# Reshaping a minibinder against a Runella DUF433 protein

The target is a DUF433 domain-containing protein from Runella, or possibly one domain of it: MQITNFSYIVADSGICQGLPRIKDTRITVSSILAHIAGGMSVGDLLVAFPQLSETAINEAIMFAAQRIQEIYIPLKAE

The starting design is a helical minibinder of 75 residues: SEEEERERIRRLFRFMRELAEEYEDDEEWDEVVEEILRKAEELGLSRRVRNLVKEFLDIIEEGGIKILKWFLERQ

Backbone model:
């Protein structure tokens, strides 16, 4: 199932335990984030995972950022 | 009230930042998740907020403490 507002992020119960992943891959959002936290640049990721695009990587980052922001959203309105 | 919920969320985020400073090993991720969710319930956060927190922690699971710290530093 494609996630609203993200063209490359999908989640399906039968794939990667339903965790968000990049469309047409088995690469989870969590895995992308783990590599970045480990010091990999976007360019490093593109070499290591040729099936990814810069846009898809940016969507993975923004997806996680949006989920944490949803915790704050009602608070920011006031 | 909404303002009270906001203050409880701030307290949770402060707790998470402090917790992330104490743990640097991803092998302790399950314990960190349990502590965060327990704190959220202790603070009286709504089921909606607790579910959002759990969902976020599930999303970053493979990166664990490093990812949590990374996101918290950007808040």
């Amino acid at each position: 199932m494609q996630i609203t507002n993200f063209s490359y992020i999908v989640a399906d119960s039968g794939i990667c335990q339903g965790l968000p992943r990049i469309k047409d891959t088995r690469i989870t959002v969590s895995s992308i984030l783990a590599h970045i936290a480990g010091g990999m640049s976007v360019g490093d990721l593109l070499v290591a995972f040729p099936q990814l695009s810069e846009t898809a990587i940016n969507e993975a980052i923004m997806f996680a950022a949006q989920r944490i922001q949803e915790i704050y959203i009602p608070l920011k309105a006031e | 009230s909404e303002e009270e919920e906001r203050e409880r969320i701030r307290r949770l985020f402060r707790f998470m930042r402090e917790l992330a400073e104490e743990y640097e090993d991803d092998e302790e991720w399950d314990e960190v998740v349990e502590e965060i969710l327990r704190k959220a319930e202790e603070l009286g956060l709504s089921r909606r907020v607790r579910n959002l927190v759990k969902e976020f922690l599930d999303i970053i699971e493979e990166g664990g403490i490093k990812i949590l710290k990374w996101f918290l530093e950007r808040q």

The site is mostly helical. One stretch of the target runs from Ser30 to Gly38, with Leu19, Pro20 and Thr28 in loops nearby. Another runs from Ile61 to Leu75, mixing hydrophobic side chains with the charged Arg67 and Glu70, and Glu78 lies just beyond it.

All structures and binding effects here are computed, and confirming them would take experiments. Each step mutates the parent sequence, meaning the best binder so far. The starting design has no reliably predicted position on the target.

## Glu5Lys and Phe56Tyr

The binder with lysine in place of Glu5 and tyrosine in place of Phe56 should bind the target less avidly than the parent sequence. One mutation reverses a charge in helix 1, and the other adds a hydroxyl to a ring in helix 3. Neither design docks convincingly, so contacts cannot explain the loss. The parent stays.

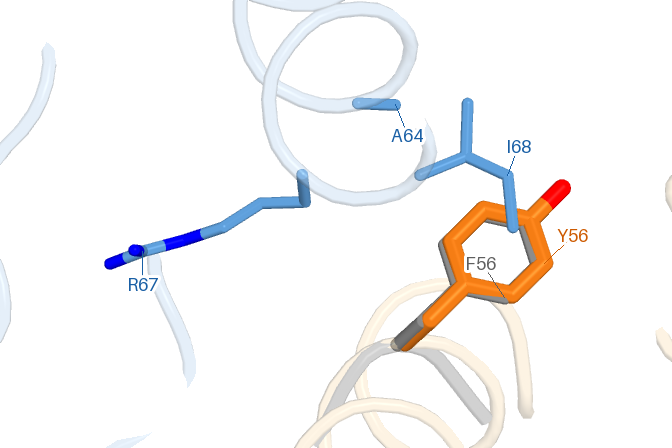
Tyrosine in place of binder Phe56, with the old side chain gray, the new one orange, and target Ala64, Arg67 and Ile68 blue. Only one of the repeated predictions is pictured each time, with dashes for its possible hydrogen bonds; the text counts only contacts that most of the models share.

## Glu61Pro and Ile67Thr

The mutant with proline in place of Glu61 and threonine in place of Ile67 should bind far more avidly than the parent sequence. A defined complex now appears. Pro61, in the loop after helix 3, rests against target Leu19 and Ser30, while Thr67 in helix 4 grazes target Leu33, Ala34 and Ala37. Proline may stiffen the loop and offer the leucine a nonpolar partner, and the smaller threonine may allow a closer approach. Their effects cannot be separated, and both are carried forward.

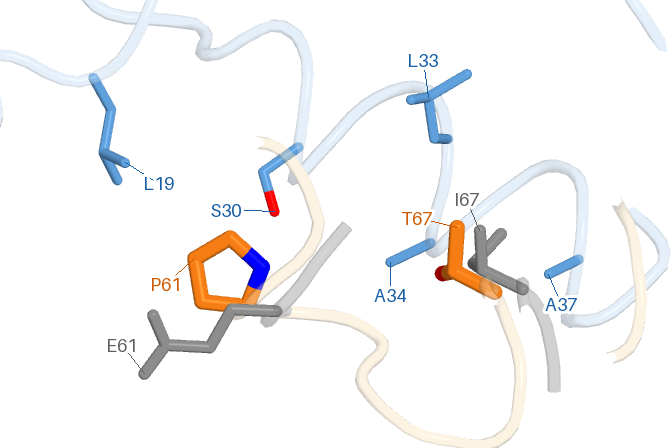
Proline in place of binder Glu61 and threonine in place of Ile67, with target Leu19, Ser30, Leu33, Ala34 and Ala37.

## Phe13Lys and Thr67Val

With lysine in place of Phe13 and valine in place of Thr67, predicted binding is sharply down against the parent sequence. Phe13, in helix 1, lies against target Ile68, Ile71 and Tyr72, a hydrophobic patch where a charge is probably costly to bury. Valine keeps the shape of Thr67 but lacks its hydroxyl. The variant has no dependable placement, and both mutations are dropped.

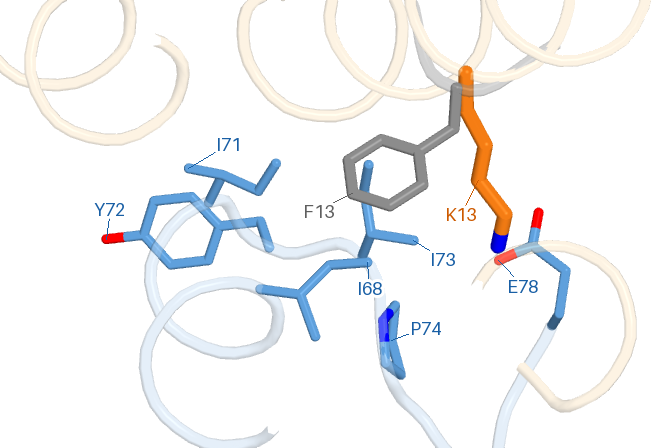
Lysine in place of binder Phe13, with target residues including Ile68, Ile71 and Tyr72.

## Phe13Leu, Asp30Glu and Glu35Met

Putting leucine in place of Phe13, glutamate in place of Asp30 and methionine in place of Glu35 produces tighter predicted binding than the parent sequence. Leu13 keeps only target Tyr72 of the ring's three partners, but binder Arg6, Ile9 and Arg10 now reach target Leu75. Meanwhile binder Phe56 loses target Arg67, and binder Ile59 loses target Pro20.

A smaller hydrophobic residue may let helix 1 settle along the end of the target helix. Binder positions 30 and 35, in helix 2, make no lasting contact before or after, though they could act through the fold. All three mutations are kept.

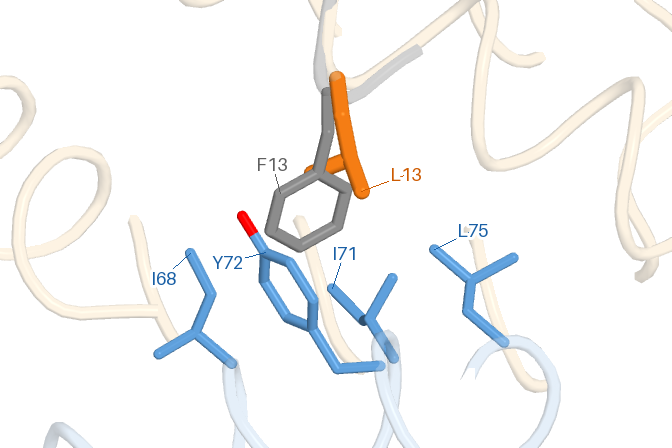
Leucine in place of binder Phe13, with target Ile68, Ile71, Tyr72 and Leu75.

## Leu52Ala and Phe56Val

For the variant with alanine in place of Leu52 and valine in place of Phe56, binding is expected to deteriorate greatly. In the parent's helix 3, Leu52 meets target Arg67, Glu70 and Ile71, and Phe56 covers target Ala64 and Ile68. Shrinking both probably strips too much nonpolar surface from this face. No clear complex remains, and the pair is discarded.

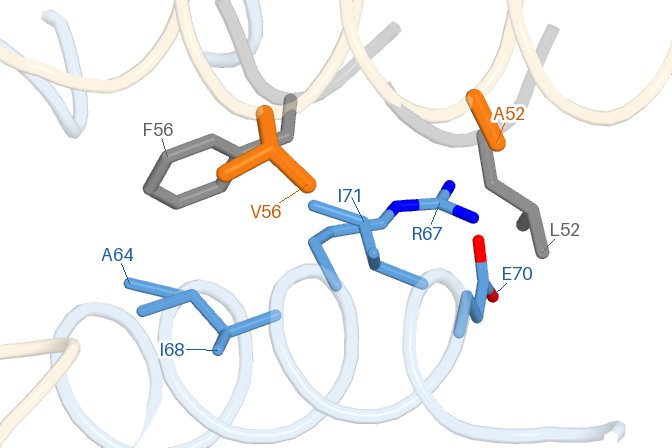
Alanine in place of binder Leu52 and valine in place of Phe56, with target Ala64, Arg67, Ile68, Glu70 and Ile71.

## Leu13Lys and Glu62Lys

The binder with lysine in place of both Leu13 and Glu62 should bind far less avidly than the parent sequence. Glu62, in the loop, hydrogen-bonds to target Thr28 and the backbone of target Ser31, while its own backbone bonds to target Ser30. A lysine side chain cannot accept hydrogen bonds as a carboxylate does, and Lys13 again puts charge where a hydrophobic residue meets target Tyr72. Either could explain why docking becomes uncertain, and neither is kept.

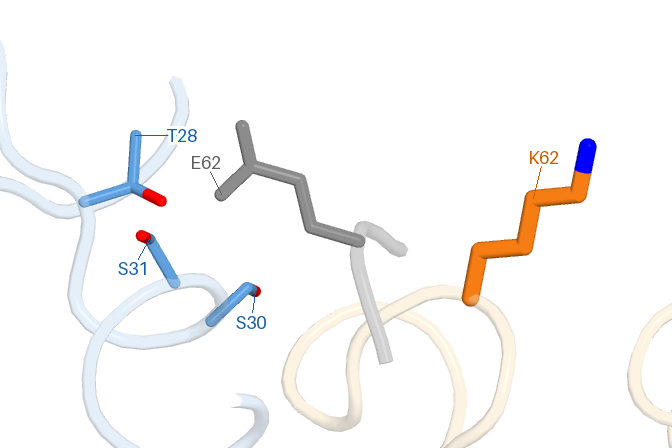
Lysine in place of binder Glu62, with target Thr28, Ser30 and Ser31.

## Val53Ile, Ile59Val and Thr67Ile

The mutant with isoleucine in place of Val53, valine in place of Ile59 and isoleucine in place of Thr67 should bind much less avidly than the parent sequence. In helix 3, Val53 touches target Ile71, and Ile59 fits against target Phe63, Ala64 and Arg67. Even one carbon more or less may spoil a snug fit, and binder position 67 regains its starting bulk. The variant cannot be placed reliably, so the cause stays open and the parent stands.

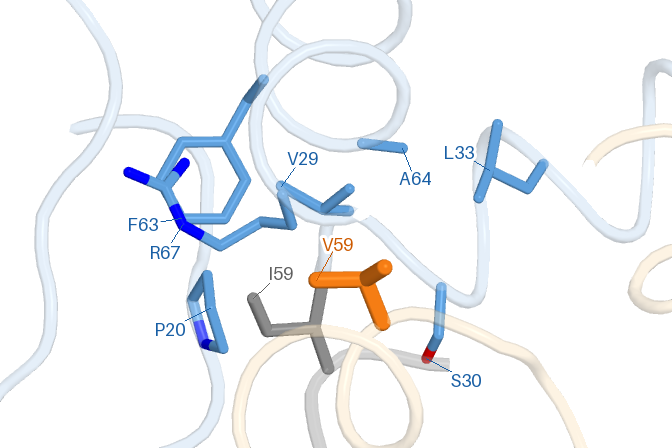
Valine in place of binder Ile59, with target residues including Ser30, Phe63, Ala64 and Arg67.

## Asp58Glu, Ile59Val and Lys66Tyr

With glutamate in place of Asp58, valine in place of Ile59 and tyrosine in place of Lys66, modelled binding falls far below that of the parent sequence. Asp58 only brushes target Leu19, and Lys66 in helix 4 leans on target Ala37, where a rigid ring may fit poorly. Val59 has now appeared in two variants without a settled complex, which makes it suspect, although it is not isolated. None is retained.

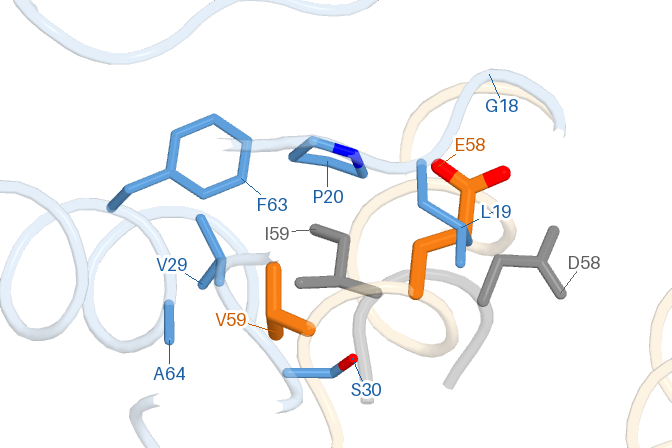
Glutamate in place of binder Asp58 and valine in place of Ile59, with target residues including Leu19, Pro20, Phe63 and Ala64.

## Phe56Tyr and Phe71Trp

Tyrosine in place of Phe56 and tryptophan in place of Phe71 produce much looser predicted binding than the parent sequence. The two phenylalanines converge on target Ala64, with Phe71, from helix 4, also contacting target Leu33 and Ala65. This nonpolar surface may have no partner for a hydroxyl or no room for an indole. The binder loses its defined position, and both phenylalanines stay.

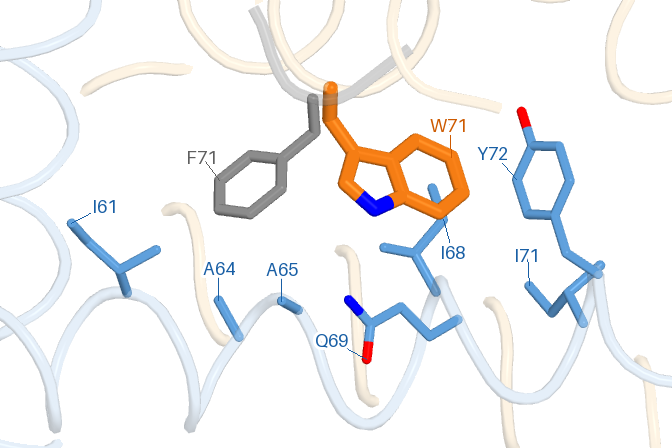
Tryptophan in place of binder Phe71, laid onto the parent's pose, with target residues including Ala64, Ala65 and Ile68.

## Leu13Ala, Phe56Arg and Glu62Tyr

For the variant with alanine in place of Leu13, arginine in place of Phe56 and tyrosine in place of Glu62, computed binding deteriorates severely. Alanine offers target Tyr72 less surface, arginine brings charge to target Ala64 and Ile68, and tyrosine removes the carboxylate that bonds to target Thr28. Any of these might account for the lack of a credible complex, and the parent is unchanged.

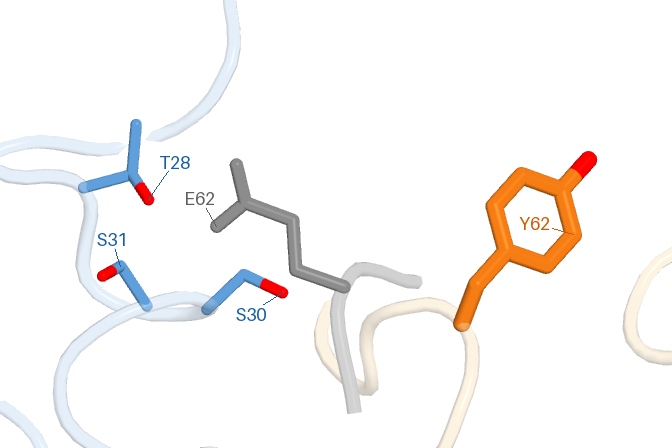
Tyrosine in place of binder Glu62, laid onto the parent's pose, with target Thr28, Ser30 and Ser31.

## Asp58Ala and Ile59Ala

The binder with alanine in place of both Asp58 and Ile59 should bind far less avidly than the parent sequence. This one still docks. Ala58 touches target Pro20, and Ala59 keeps target Phe63 and Ala64 but loses target Arg67 and the backbone hydrogen bond to target Ser30. Binder Glu62 also loses its bonds to target Thr28 and Ser30, suggesting that the end of helix 3 positions the loop. New contacts from binder Pro61 to target Ala34 and binder Gln75 to target Ile68 apparently cannot compensate, and the mutations are dropped.

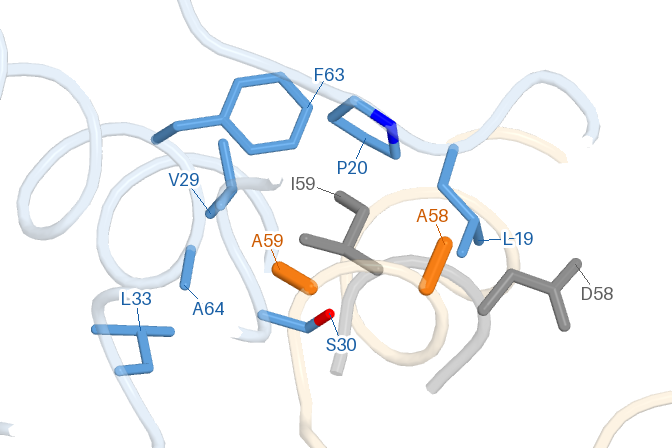
Alanine in place of binder Asp58 and Ile59, with target residues including Pro20, Ser30, Phe63 and Ala64.

## Glu55Thr, Phe56Gly and Leu72Gln

The mutant with threonine in place of Glu55, glycine in place of Phe56 and glutamine in place of Leu72 should bind much less avidly than the parent sequence. Glu55 forms a salt bridge with target Arg67, and Leu72 in helix 4 skims target Ile68 and Tyr72. Besides giving up that bridge, the variant loses the ring over target Ala64, and glycine probably destabilizes helix 3. It finds no convincing position and is set aside.

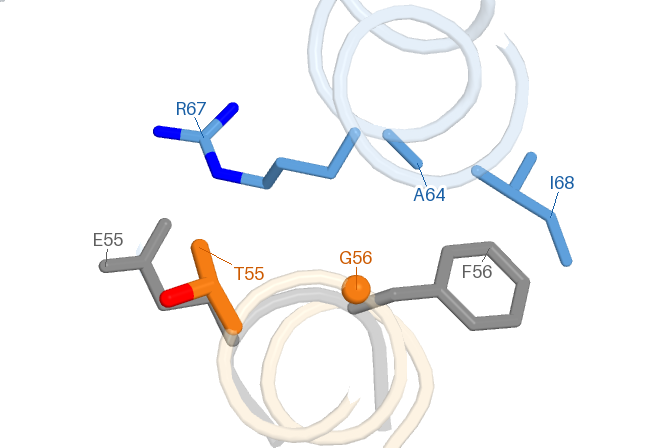
Threonine in place of binder Glu55 and glycine in place of Phe56, laid onto the parent's pose, with target Ala64, Arg67 and Ile68.

## Arg10Met, Lys66Ile and Gln75Asp

With methionine in place of Arg10, isoleucine in place of Lys66 and aspartate in place of Gln75, predicted binding is steeply down against the parent sequence. The original residues contact target Leu75, Ala37 and Tyr72, respectively. Long polar side chains can pack through their methylene groups, which a branched isoleucine or short aspartate may not reproduce. Without a trustworthy complex this remains conjecture, and none is kept.

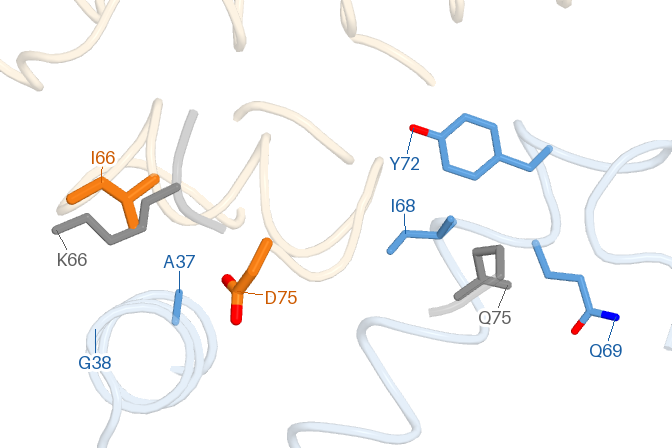
Isoleucine in place of binder Lys66 and aspartate in place of Gln75, with target residues including Ala37 and Tyr72.

## Leu13Phe, Arg17Val and Glu62Gln

Phenylalanine in place of Leu13, valine in place of Arg17 and glutamine in place of Glu62 produce far looser modelled binding than the parent sequence. The complex becomes ill defined, although an earlier parent docks with Phe13, and Arg17 only grazes target Tyr72. Neutral glutamine may hold target Thr28 and Ser31 less well than glutamate, though valine could also weaken helix 1. The parent stays.

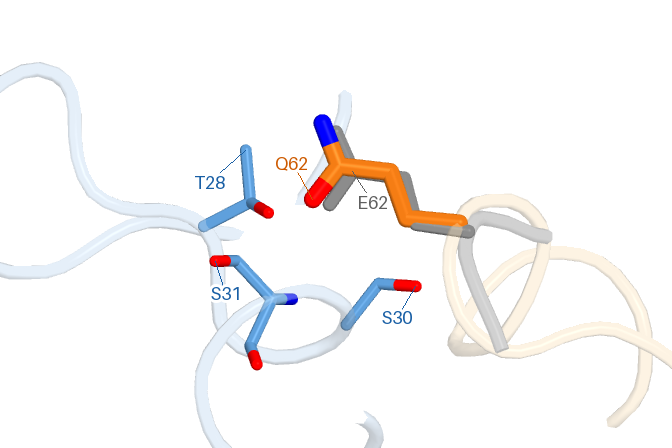
Glutamine in place of binder Glu62, with target Thr28, Ser30 and Ser31.

## Leu13Val, Ile59Asp and Ile60Phe

For the variant with valine in place of Leu13, aspartate in place of Ile59 and phenylalanine in place of Ile60, binding is predicted to deteriorate greatly. Val13 still meets target Tyr72. In the loop, where Ile60 skims target Ser30 and Leu33, Phe60 lies against target Val29, Ser30 and Ala64. Asp59 touches target Pro20 and forms a salt bridge with target Arg67, but gives up target Phe63 and Ala64.

Binder Phe56 gains target Arg67 and Ile71, while binder Arg6, Arg10 and Leu52 lose target Pro74, Leu75 and Ile71, respectively. The new contacts seem not to repay the lost hydrophobic packing, and the variant is discarded.

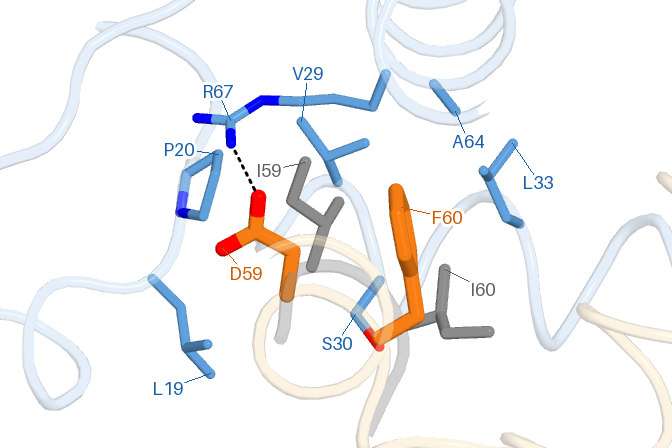
Aspartate in place of binder Ile59 and phenylalanine in place of Ile60, with target residues including Pro20, Val29, Ala64 and Arg67.

## Glu2Ala and Leu52Ala

The binder with alanine in place of both Glu2 and Leu52 should bind more avidly than the parent sequence. Position 2, in helix 1, has no steady contact either way. Ala52 keeps only target Glu70, and binder Glu55 loses its salt bridge to target Arg67. In exchange, binder Arg48 hydrogen-bonds to the backbone of target Glu70, and binder Phe56 and Ile59 regain target Arg67 and Pro20, respectively.

The smaller side chain may let helix 3 reseat, though Ala2 could contribute too. Both are kept. In hindsight, Val56 is the likelier cause of the earlier loss involving Ala52.

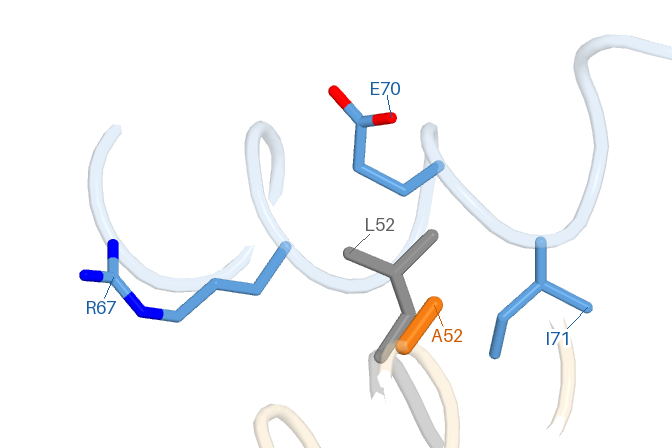
Alanine in place of binder Leu52, with target Arg67, Glu70 and Ile71.

## What this target wants from a binder

The best design carries Ala2, Leu13, Glu30, Met35, Ala52, Pro61 and Thr67. Its interface is confidently modelled, and it is predicted to bind far better than the start.

Its sequence is: SAEEERERIRRLLRFMRELAEEYEDDEEWEEVVEMILRKAEELGLSRRVRNAVKEFLDIIPEGGIKTLKWFLERQ

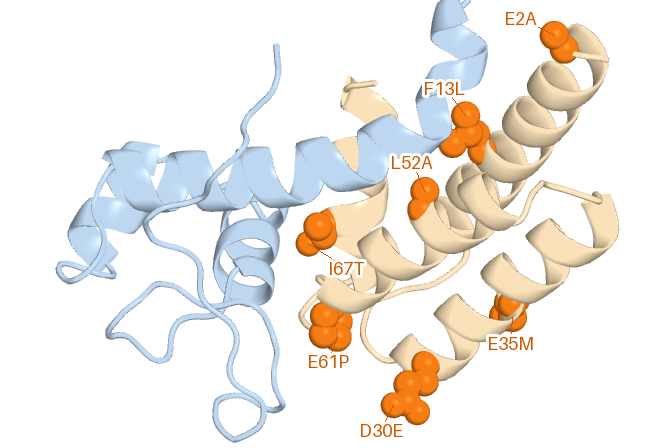
The final complex, with the target pale blue, the binder pale orange and side chains that differ from the start as orange spheres.

The predictions favor a hydrophobic center, with binder Phe56, Ile59 and Phe71 gathered around target Ala64, flanked by binder Val53 on target Ile71 and binder Trp70 on target Ile36 and Ala37. In the binder's loop they favor Pro61 against target Leu19 and a Glu62 carboxylate at target Thr28, followed by a small Thr67 beside target Leu33.

At the other end, they favor leucine at binder position 13 against target Tyr72, with binder Ile9 on target Pro74 and Leu75, while alanine suffices at binder position 52. Binder arginines supply complementary charge, Arg6 and Arg10 for target Glu78 and Arg48 for target Glu70.

The predictions disfavor designs that put lysine at binder position 13, shorten Ile59, or replace Phe56 or Glu62, even conservatively. Every step combines mutations, so each of these single-position preferences remains an inference.